An arginine on a strand of the target, a phosphoesterase from a Lachnospiraceae bacterium, marked the site for this 77-residue helical minibinder. Around it lay nonpolar side chains, exposed backbone and several loops. Every structure and binding outcome described here was computed, and nothing was measured.

Target sequence: MKVVIVSDTHGSFYELKKIIAAERPFDVLVHCGDVCGEFQYALGERRDYHLRAVGGNCDYEGNLPKELVFLLGDYHRVYLSHGDLLNVRRDNRNLVRMAKQNGCDIAMYGHTHVPEVTEEEGVTVINPGSPVRPRGGSHPSYAVMEIEDGTGKLAVLQKELP

Starting binder: MSAYERLLELAKEEFYQDAFQNGLVELQQLKITGNAEEILERERKKAERDLKGDKEAIEKFMKIFSEMIEEELKKRQ

Here is the predicted structure of the unmutated complex.
Amino acid sequence: MKVVIVSDTHGSFYELKKIIAAERPFDVLVHCGDVCGEFQYALGERRDYHLRAVGGNCDYEGNLPKELVFLLGDYHRVYLSHGDLLNVRRDNRNLVRMAKQNGCDIAMYGHTHVPEVTEEEGVTVINPGSPVRPRGGSHPSYAVMEIEDGTGKLAVLQKELP
Amino acid sequence: MSAYERLLELAKEEFYQDAFQNGLVELQQLKITGNAEEILERERKKAERDLKGDKEAIEKFMKIFSEMIEEELKKRQ
């Protein structure tokens, strides 16, 4: 299973479309918030992948949920939040707490525009950064996660925009 | 409990999550076009695909989704 993880696209369709085209085929697209625009325009009418998306601090006029819990095959449960309500600019303590409370072994977030892949208290923590507005000296970025069939083994790759 | 909250609760079941995500994208379009009939028609077609032609599940989902659209329209009046 291949998962493409993006965040903080801020209404720019160009970068998201390039990422989708470059990484196809894949099974799931995750958007960690601050879409700030029209998802249909970026994603098209027909998709050969599943979408999981939350709203960020610039999506308050939309109706994207503030958090989601979802499964990735039989192996992983994901806690997805933009992180703006969880103090993620300071640390991941609240994010990891929410993931554990929901039985999740993966937490995905955004908001900081800085890519991160860590493990905290048995939770794999992933921030894809921003392909549009990177911060903290980072480059335009996203993430790709591969889940091995039969074992559930994770491989997370931080990627720079193609 | 609002229709949005009932739909979010339904989407805790993995079977409904794709239909839910598509419904939220269509709800965003309502804010732009204001054309509820078009949105309901498009979402029904997507839900038929996403819920694998399960007529009972489609009608359950679409009932809540249509109520959510009606609630959103009332907020703008």

That arginine was R52. In the starting model, the binder's second helix met it with salt bridges from E14 and D18 and a hydrogen bond from Q17, then continued past the target's L51 toward its Q40 and E38. The binder's first helix rested against the target loop containing N63 and P65. Each candidate was made from the baseline, meaning the best design so far, and compared with it.

## Candidate 1: Q28->N

The Q28->N variant was predicted to bind the target worse. On the binder's second helix, Q28 had hydrogen-bonded to the backbone of target G37, whereas the variant could not be placed reliably. Asparagine carries the same amide on a shorter chain, so it may have lacked the reach.

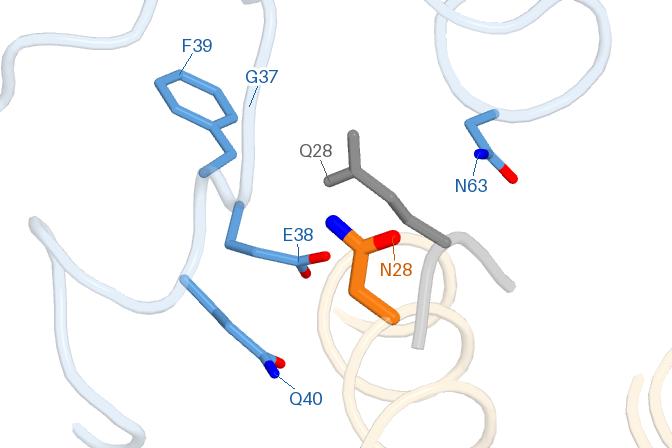
Q28->N near target G37, E38, F39, Q40 and N63, with the old side chain gray, the new one orange and target residues blue. Only one of the repeated predictions is pictured each time, with dashes for its possible hydrogen bonds; a bond that most other predictions lack is treated as absent in the text.

## Candidate 2: E38->K

With E38->K applied, predicted binding was maintained, and the baseline stayed. The binder's E38 sat on its third helix, and neither it nor the lysine held a lasting contact with the target. Binder Q28 gained a hydrogen bond to the backbone of target F39, without evident benefit.

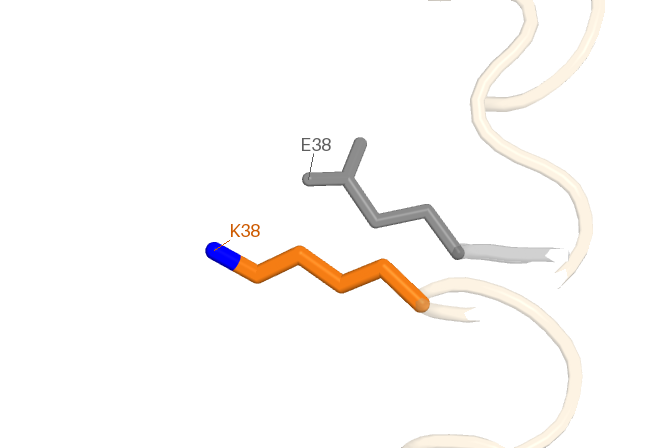
The binder's E38->K replacement, with no target residue near enough to be drawn.

## Candidate 3: Q21->D

Modelling placed Q21->D far below the baseline. In the middle of the binder's second helix, Q21 had lain against target L51 and hydrogen-bonded to the backbone of target A53. The variant yielded no dependable complex. Burying a short, charged side chain beside a leucine was probably costly, since a carboxylate gives up its water reluctantly.

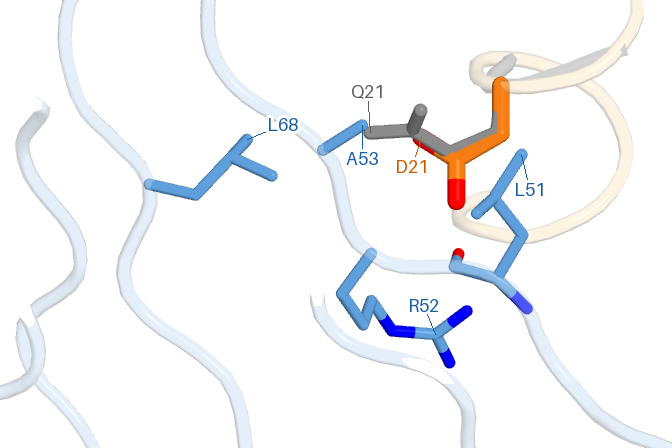
Q21->D laid onto the baseline pose, with target L51, R52, A53 and L68.

## Candidate 4: Q17->S + Q29->L

The Q17->S + Q29->L variant was expected to bind far worse. Binder Q17 had hydrogen-bonded to the target's R52 and V69 backbone, while binder Q29, further along the same helix, had leaned on target Q40. The variant's position was uncertain. Serine was probably too short to make the bonds of Q17, though the leucine may also have contributed.

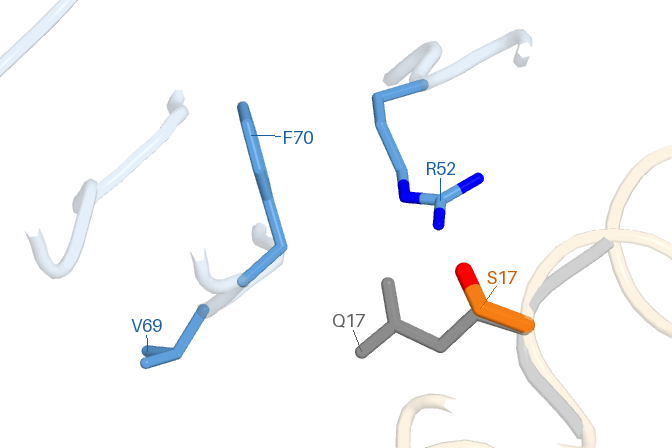
Q17->S superimposed on the baseline pose, with target R52, V69 and F70.

## Candidate 5: E26->L

With E26->L in place, computed binding was about the same, and the replacement was not kept. Neither side chain at this second-helix position engaged the target steadily. Binder Q28 gained a hydrogen bond to the backbone of target F39, while binder Y4 lost its hold on target N63 and binder L24 parted from target L64. These shifts either cancelled or mattered little.

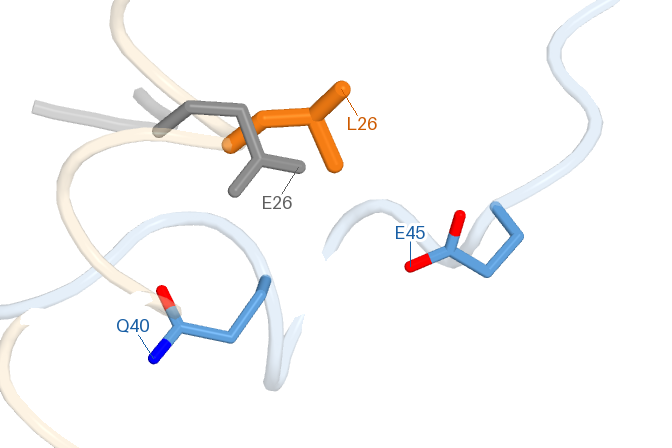
E26->L with target Q40 and E45.

## Candidate 6: I32->K

The prediction for I32->K put it level with the baseline, which was retained. Late in the binder's second helix, I32 had rested on target E38. Lysine instead formed a salt bridge with that glutamate and a hydrogen bond to target Y41. Solvent competes for such polar bonds, so they may only have repaid the lost packing.

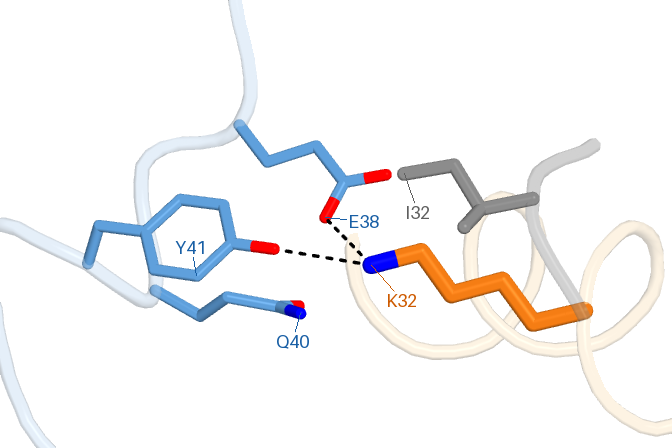
I32->K with target E38, Q40 and Y41.

## Candidate 7: D18->K + L24->K

The D18->K + L24->K variant bound far worse in the prediction. Binder D18 had paired with target R52 and had both touched and hydrogen-bonded to target H50. Binder L24 had covered the target's N63, L64 and P65. No convincing arrangement emerged for the variant. Repulsion from R52 and a charge against the loop were both plausible causes, and this candidate could not separate them.

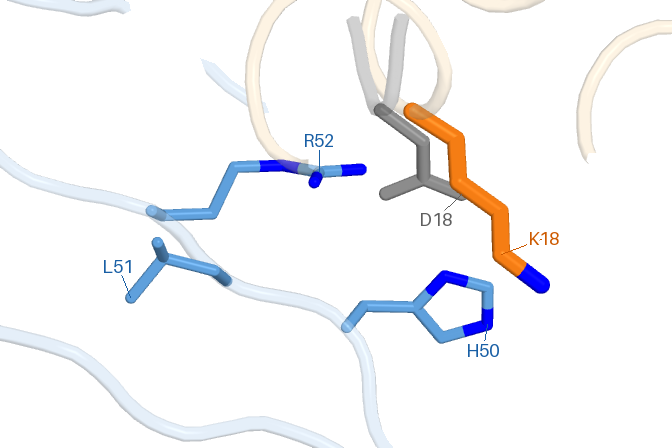
D18->K laid onto the baseline pose, with target H50, L51 and R52.

## Candidate 8: E14->I

With E14->I applied, predicted binding was greatly reduced. Early in the binder's second helix, E14 had formed a salt bridge with target R52 and a hydrogen bond to the backbone of target L71. Isoleucine's side chain can make neither, which probably explained why the variant found no settled position.

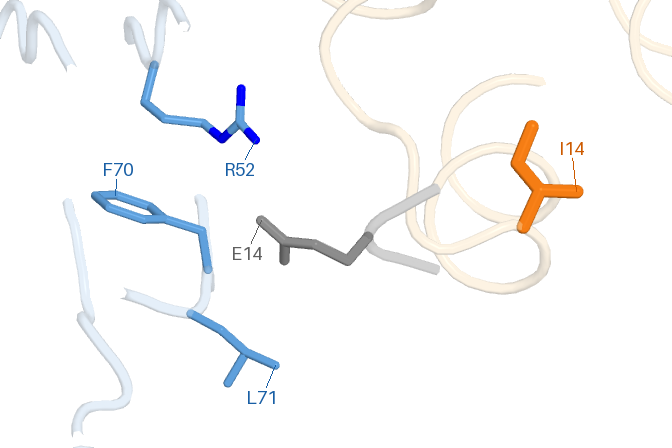
E14->I overlaid on the baseline pose, with target R52, F70 and L71.

## Candidate 9: Y4->Q + Q29->A

Modelling ranked Y4->Q + Q29->A below the baseline. On the binder's first helix, Y4 had lain against target N63 and hydrogen-bonded to its backbone, and binder Q29 had touched target Q40. The new complex was too uncertain for its contacts to be read. Both replacements removed bulk, so lost packing at either site could have been responsible.

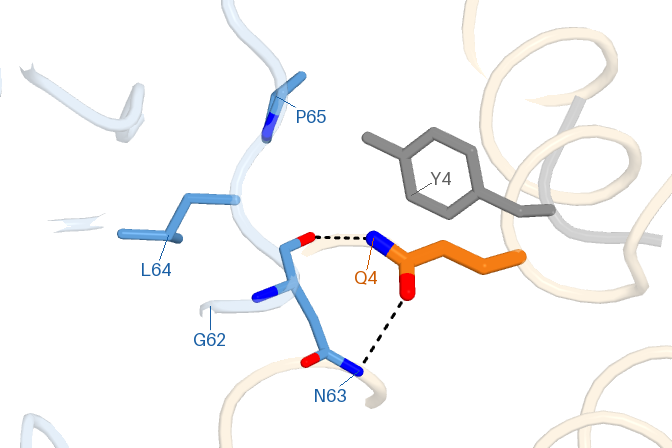
Y4->Q with target G62, N63, L64 and P65.

## Candidate 10: E14->N + K31->M

The E14->N + K31->M variant was predicted to bind far worse. It lacked the carboxylate that had met target R52 and L71, and also the second-helix lysine that had touched target E61 and hydrogen-bonded to its backbone. Its placement was unreliable. Given the isoleucine result, a short, neutral residue at binder position 14 seemed the likelier cause, but the methionine was never tested alone.

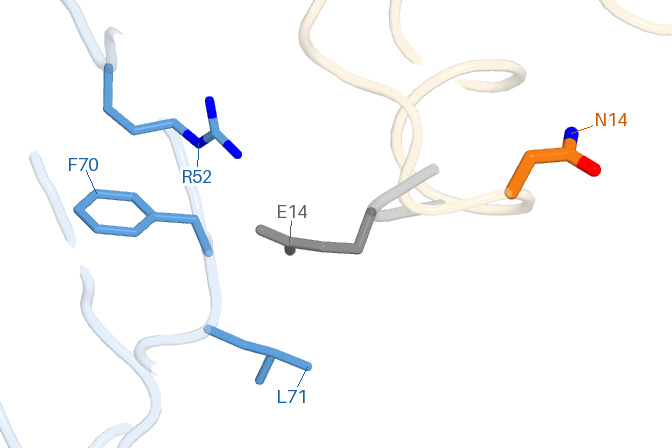
E14->N laid onto the baseline pose, with target R52, F70 and L71.

## Candidate 11: E14->W

With E14->W, expected binding fell steeply. The model offered no trustworthy arrangement in which the large ring made up for the glutamate's bonds to target R52 and L71. Branched, polar and aromatic residues at binder position 14 had now all accompanied large losses, suggesting a need for the negative charge and perhaps for glutamate's reach.

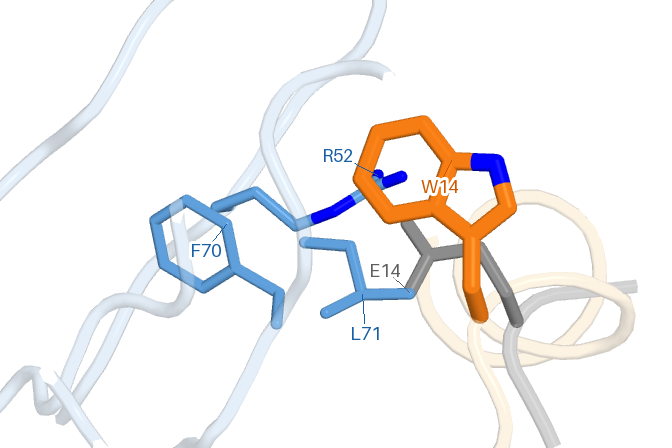
E14->W with target R52, F70 and L71.

## Candidate 12: Y4->F + N22->D

The prediction placed Y4->F + N22->D above the baseline, and both replacements were carried forward. Binder residue 4, now without its hydroxyl, traded its contacts with target N63 for packing against target G62, L64 and P65. On the binder's second helix, D22 turned a hydrogen bond with target R47 into a salt bridge, and Q28 came to rest on target E38. A better-seated ring, the new charge pair or both could have supplied the gain.

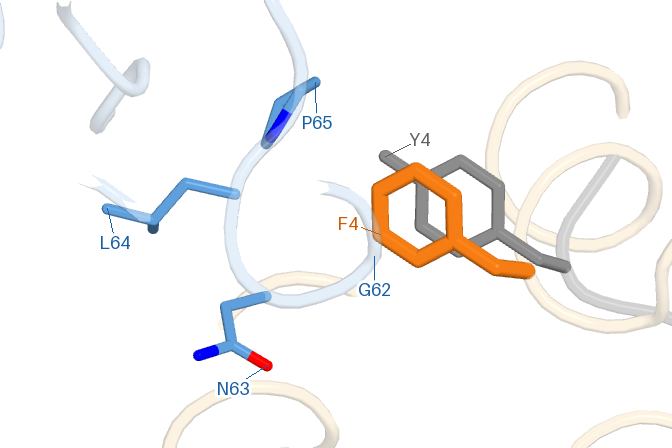
Y4->F with target G62, N63, L64 and P65.

## Candidate 13: Q29->R

The Q29->R variant was computed to bind better and became the baseline. In the preceding design, binder Q29 had touched and hydrogen-bonded to target Q40. Arginine formed a salt bridge with E45 in a target loop, so its length and positive charge probably let it use an acidic partner that glutamine had not engaged.

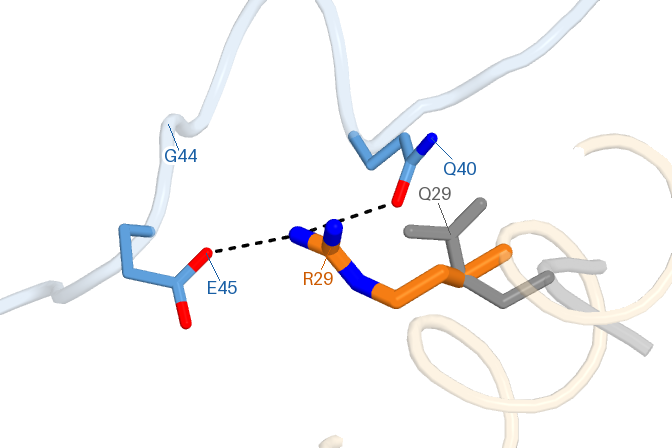
Q29->R with target Q40, G44 and E45.

## Candidate 14: Q17->E + F20->R

With Q17->E + F20->R applied, modelled binding was sharply reduced. Binder Q17 had bonded to the target's R52 and V69 backbone, and binder F20, a turn further along, had covered target P65. The variant had no well-defined position. Although glutamate might attract R52, it cannot donate a hydrogen bond to a backbone carbonyl, and arginine lacks the aromatic face that suits proline. Either change may have done the damage.

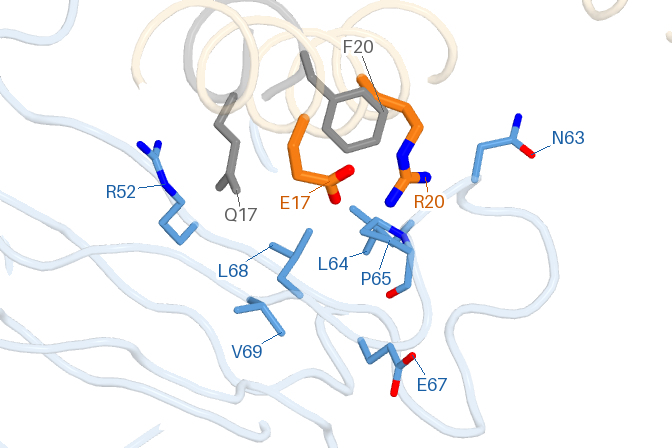
Q17->E + F20->R laid onto the baseline pose, with target R52, N63, L64, P65, E67, L68 and V69.

## Candidate 15: V25->I

Modelling left V25->I level with the baseline, and valine was retained. On the binder's second helix, V25 had only grazed target Q40, L43 and L51. Isoleucine sat against target F39, L43 and L51, and binder L24 picked up target N63. The fuller packing did not explain the unchanged outcome.

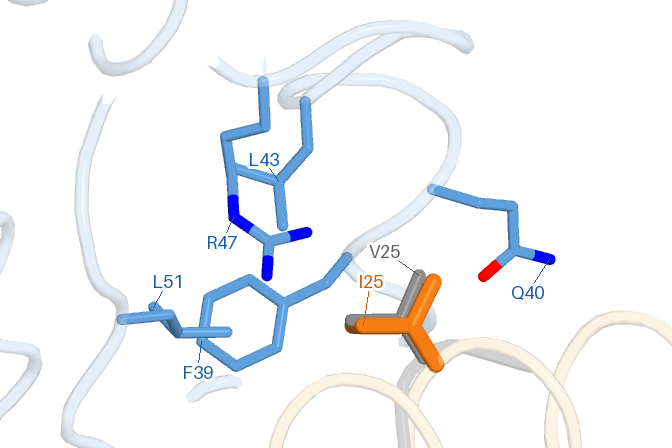
V25->I with target F39, Q40, L43, R47 and L51.

## Candidate 16: K75->N

The K75->N variant was predicted to bind about equally and was not adopted. K75, on the binder's fourth helix, had merely brushed target N63, and asparagine made no persistent contact. There was probably little to lose at this edge of the interface.

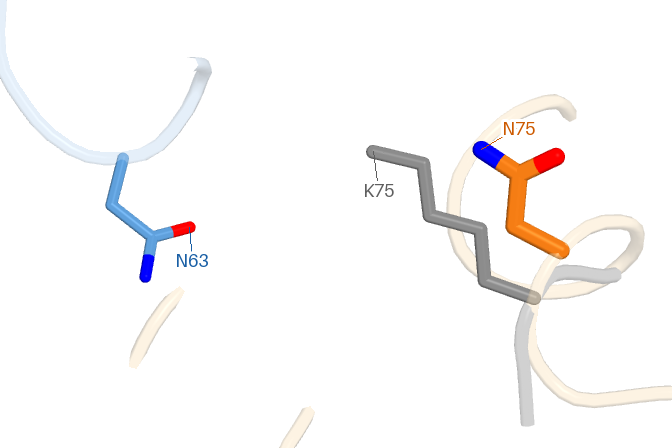
K75->N with target N63.

## Candidate 17: Q21->M

With Q21->M applied, predicted binding was enhanced, giving a new baseline. Binder Q21 had lain against target L51 and R52 and hydrogen-bonded to the backbone of target A53. Methionine gave up that bond but kept the packing and extended it to target A53, P65 and L68. Binder L24 also gained contact with target N63. Together with the large loss for aspartate, this suggested a mostly nonpolar pocket that preferred a long, flexible, hydrophobic side chain.

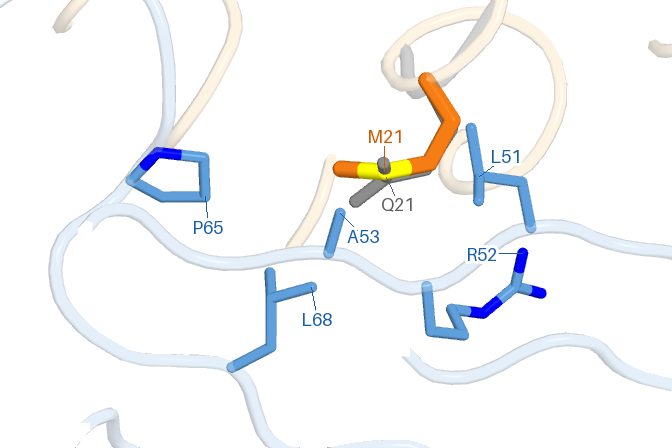
Q21->M with target L51, R52, A53, P65 and L68.

## Candidate 18: D22->N + V25->F

The prediction for D22->N + V25->F fell below the baseline. Binder residue 22 went from a salt bridge with target R47 back to a hydrogen bond, while binder F25 spread over target F39, Q40, L43, R47 and L51. Elsewhere, binder F4 lost target L64 and P65, and binder L24 lost target N63. Target E45 gained a salt bridge with binder K46 but also came close to the like-charged binder E26. The bulky ring may have shifted the binder off the P65 loop, though the lost charge pair could equally have mattered.

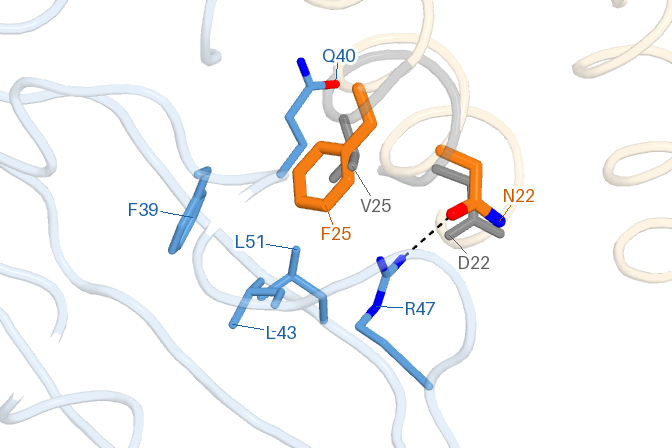
D22->N + V25->F with target F39, Q40, L43, R47 and L51.

## The final design

The best design was candidate 17, which carried Y4->F + Q21->M + N22->D + Q29->R. It was predicted to bind far better than the starting binder, and its interface was modelled with confidence.

Final binder: MSAFERLLELAKEEFYQDAFMDGLVELQRLKITGNAEEILERERKKAERDLKGDKEAIEKFMKIFSEMIEEELKKRQ

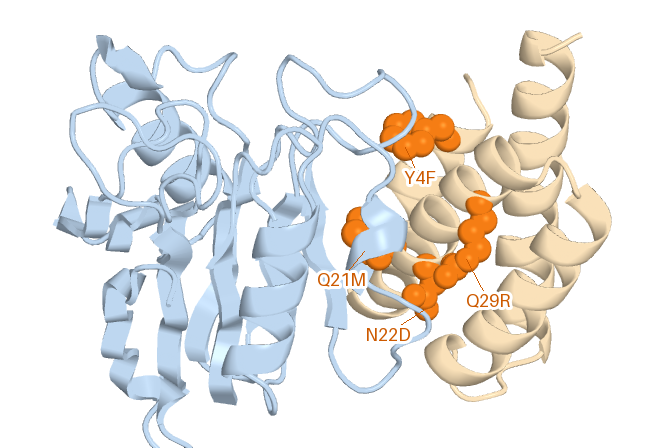
The whole final complex, with the target pale blue, the binder pale orange and the side chains that differ from the start as orange spheres.

## What the target wanted

The predictions favored a helix that met target R52 with acidic and polar side chains. The clearest case was glutamate at binder position 14, where every replacement came with a large loss. Binder Q17 and D18 also appeared worth keeping, although each was changed only alongside another residue.

In the middle of the interface, the models preferred methionine at binder position 21, against target L51, A53, P65 and L68. The binder's nonpolar F4, L8, F20 and L24 covered the target loop around P65, though their separate contributions were not isolated. Further along, glutamine was favored over asparagine at binder position 28, and arginine at 29 complemented target E45. Aspartate at binder position 22 complemented target R47, but its gain was seen only together with F4.

The predictions argued against removing the acid at binder position 14, putting one at 21, or shortening side chains that reached the target's backbone. Paired replacements also cast doubt on positive charges at binder positions 18, 20 and 24, an acid at 17 and a large ring at 25. Changes at binder positions 26, 38 and 75, which had little or no target contact, were tolerated without benefit, as were isoleucine at 25 and lysine at 32, despite their new contacts.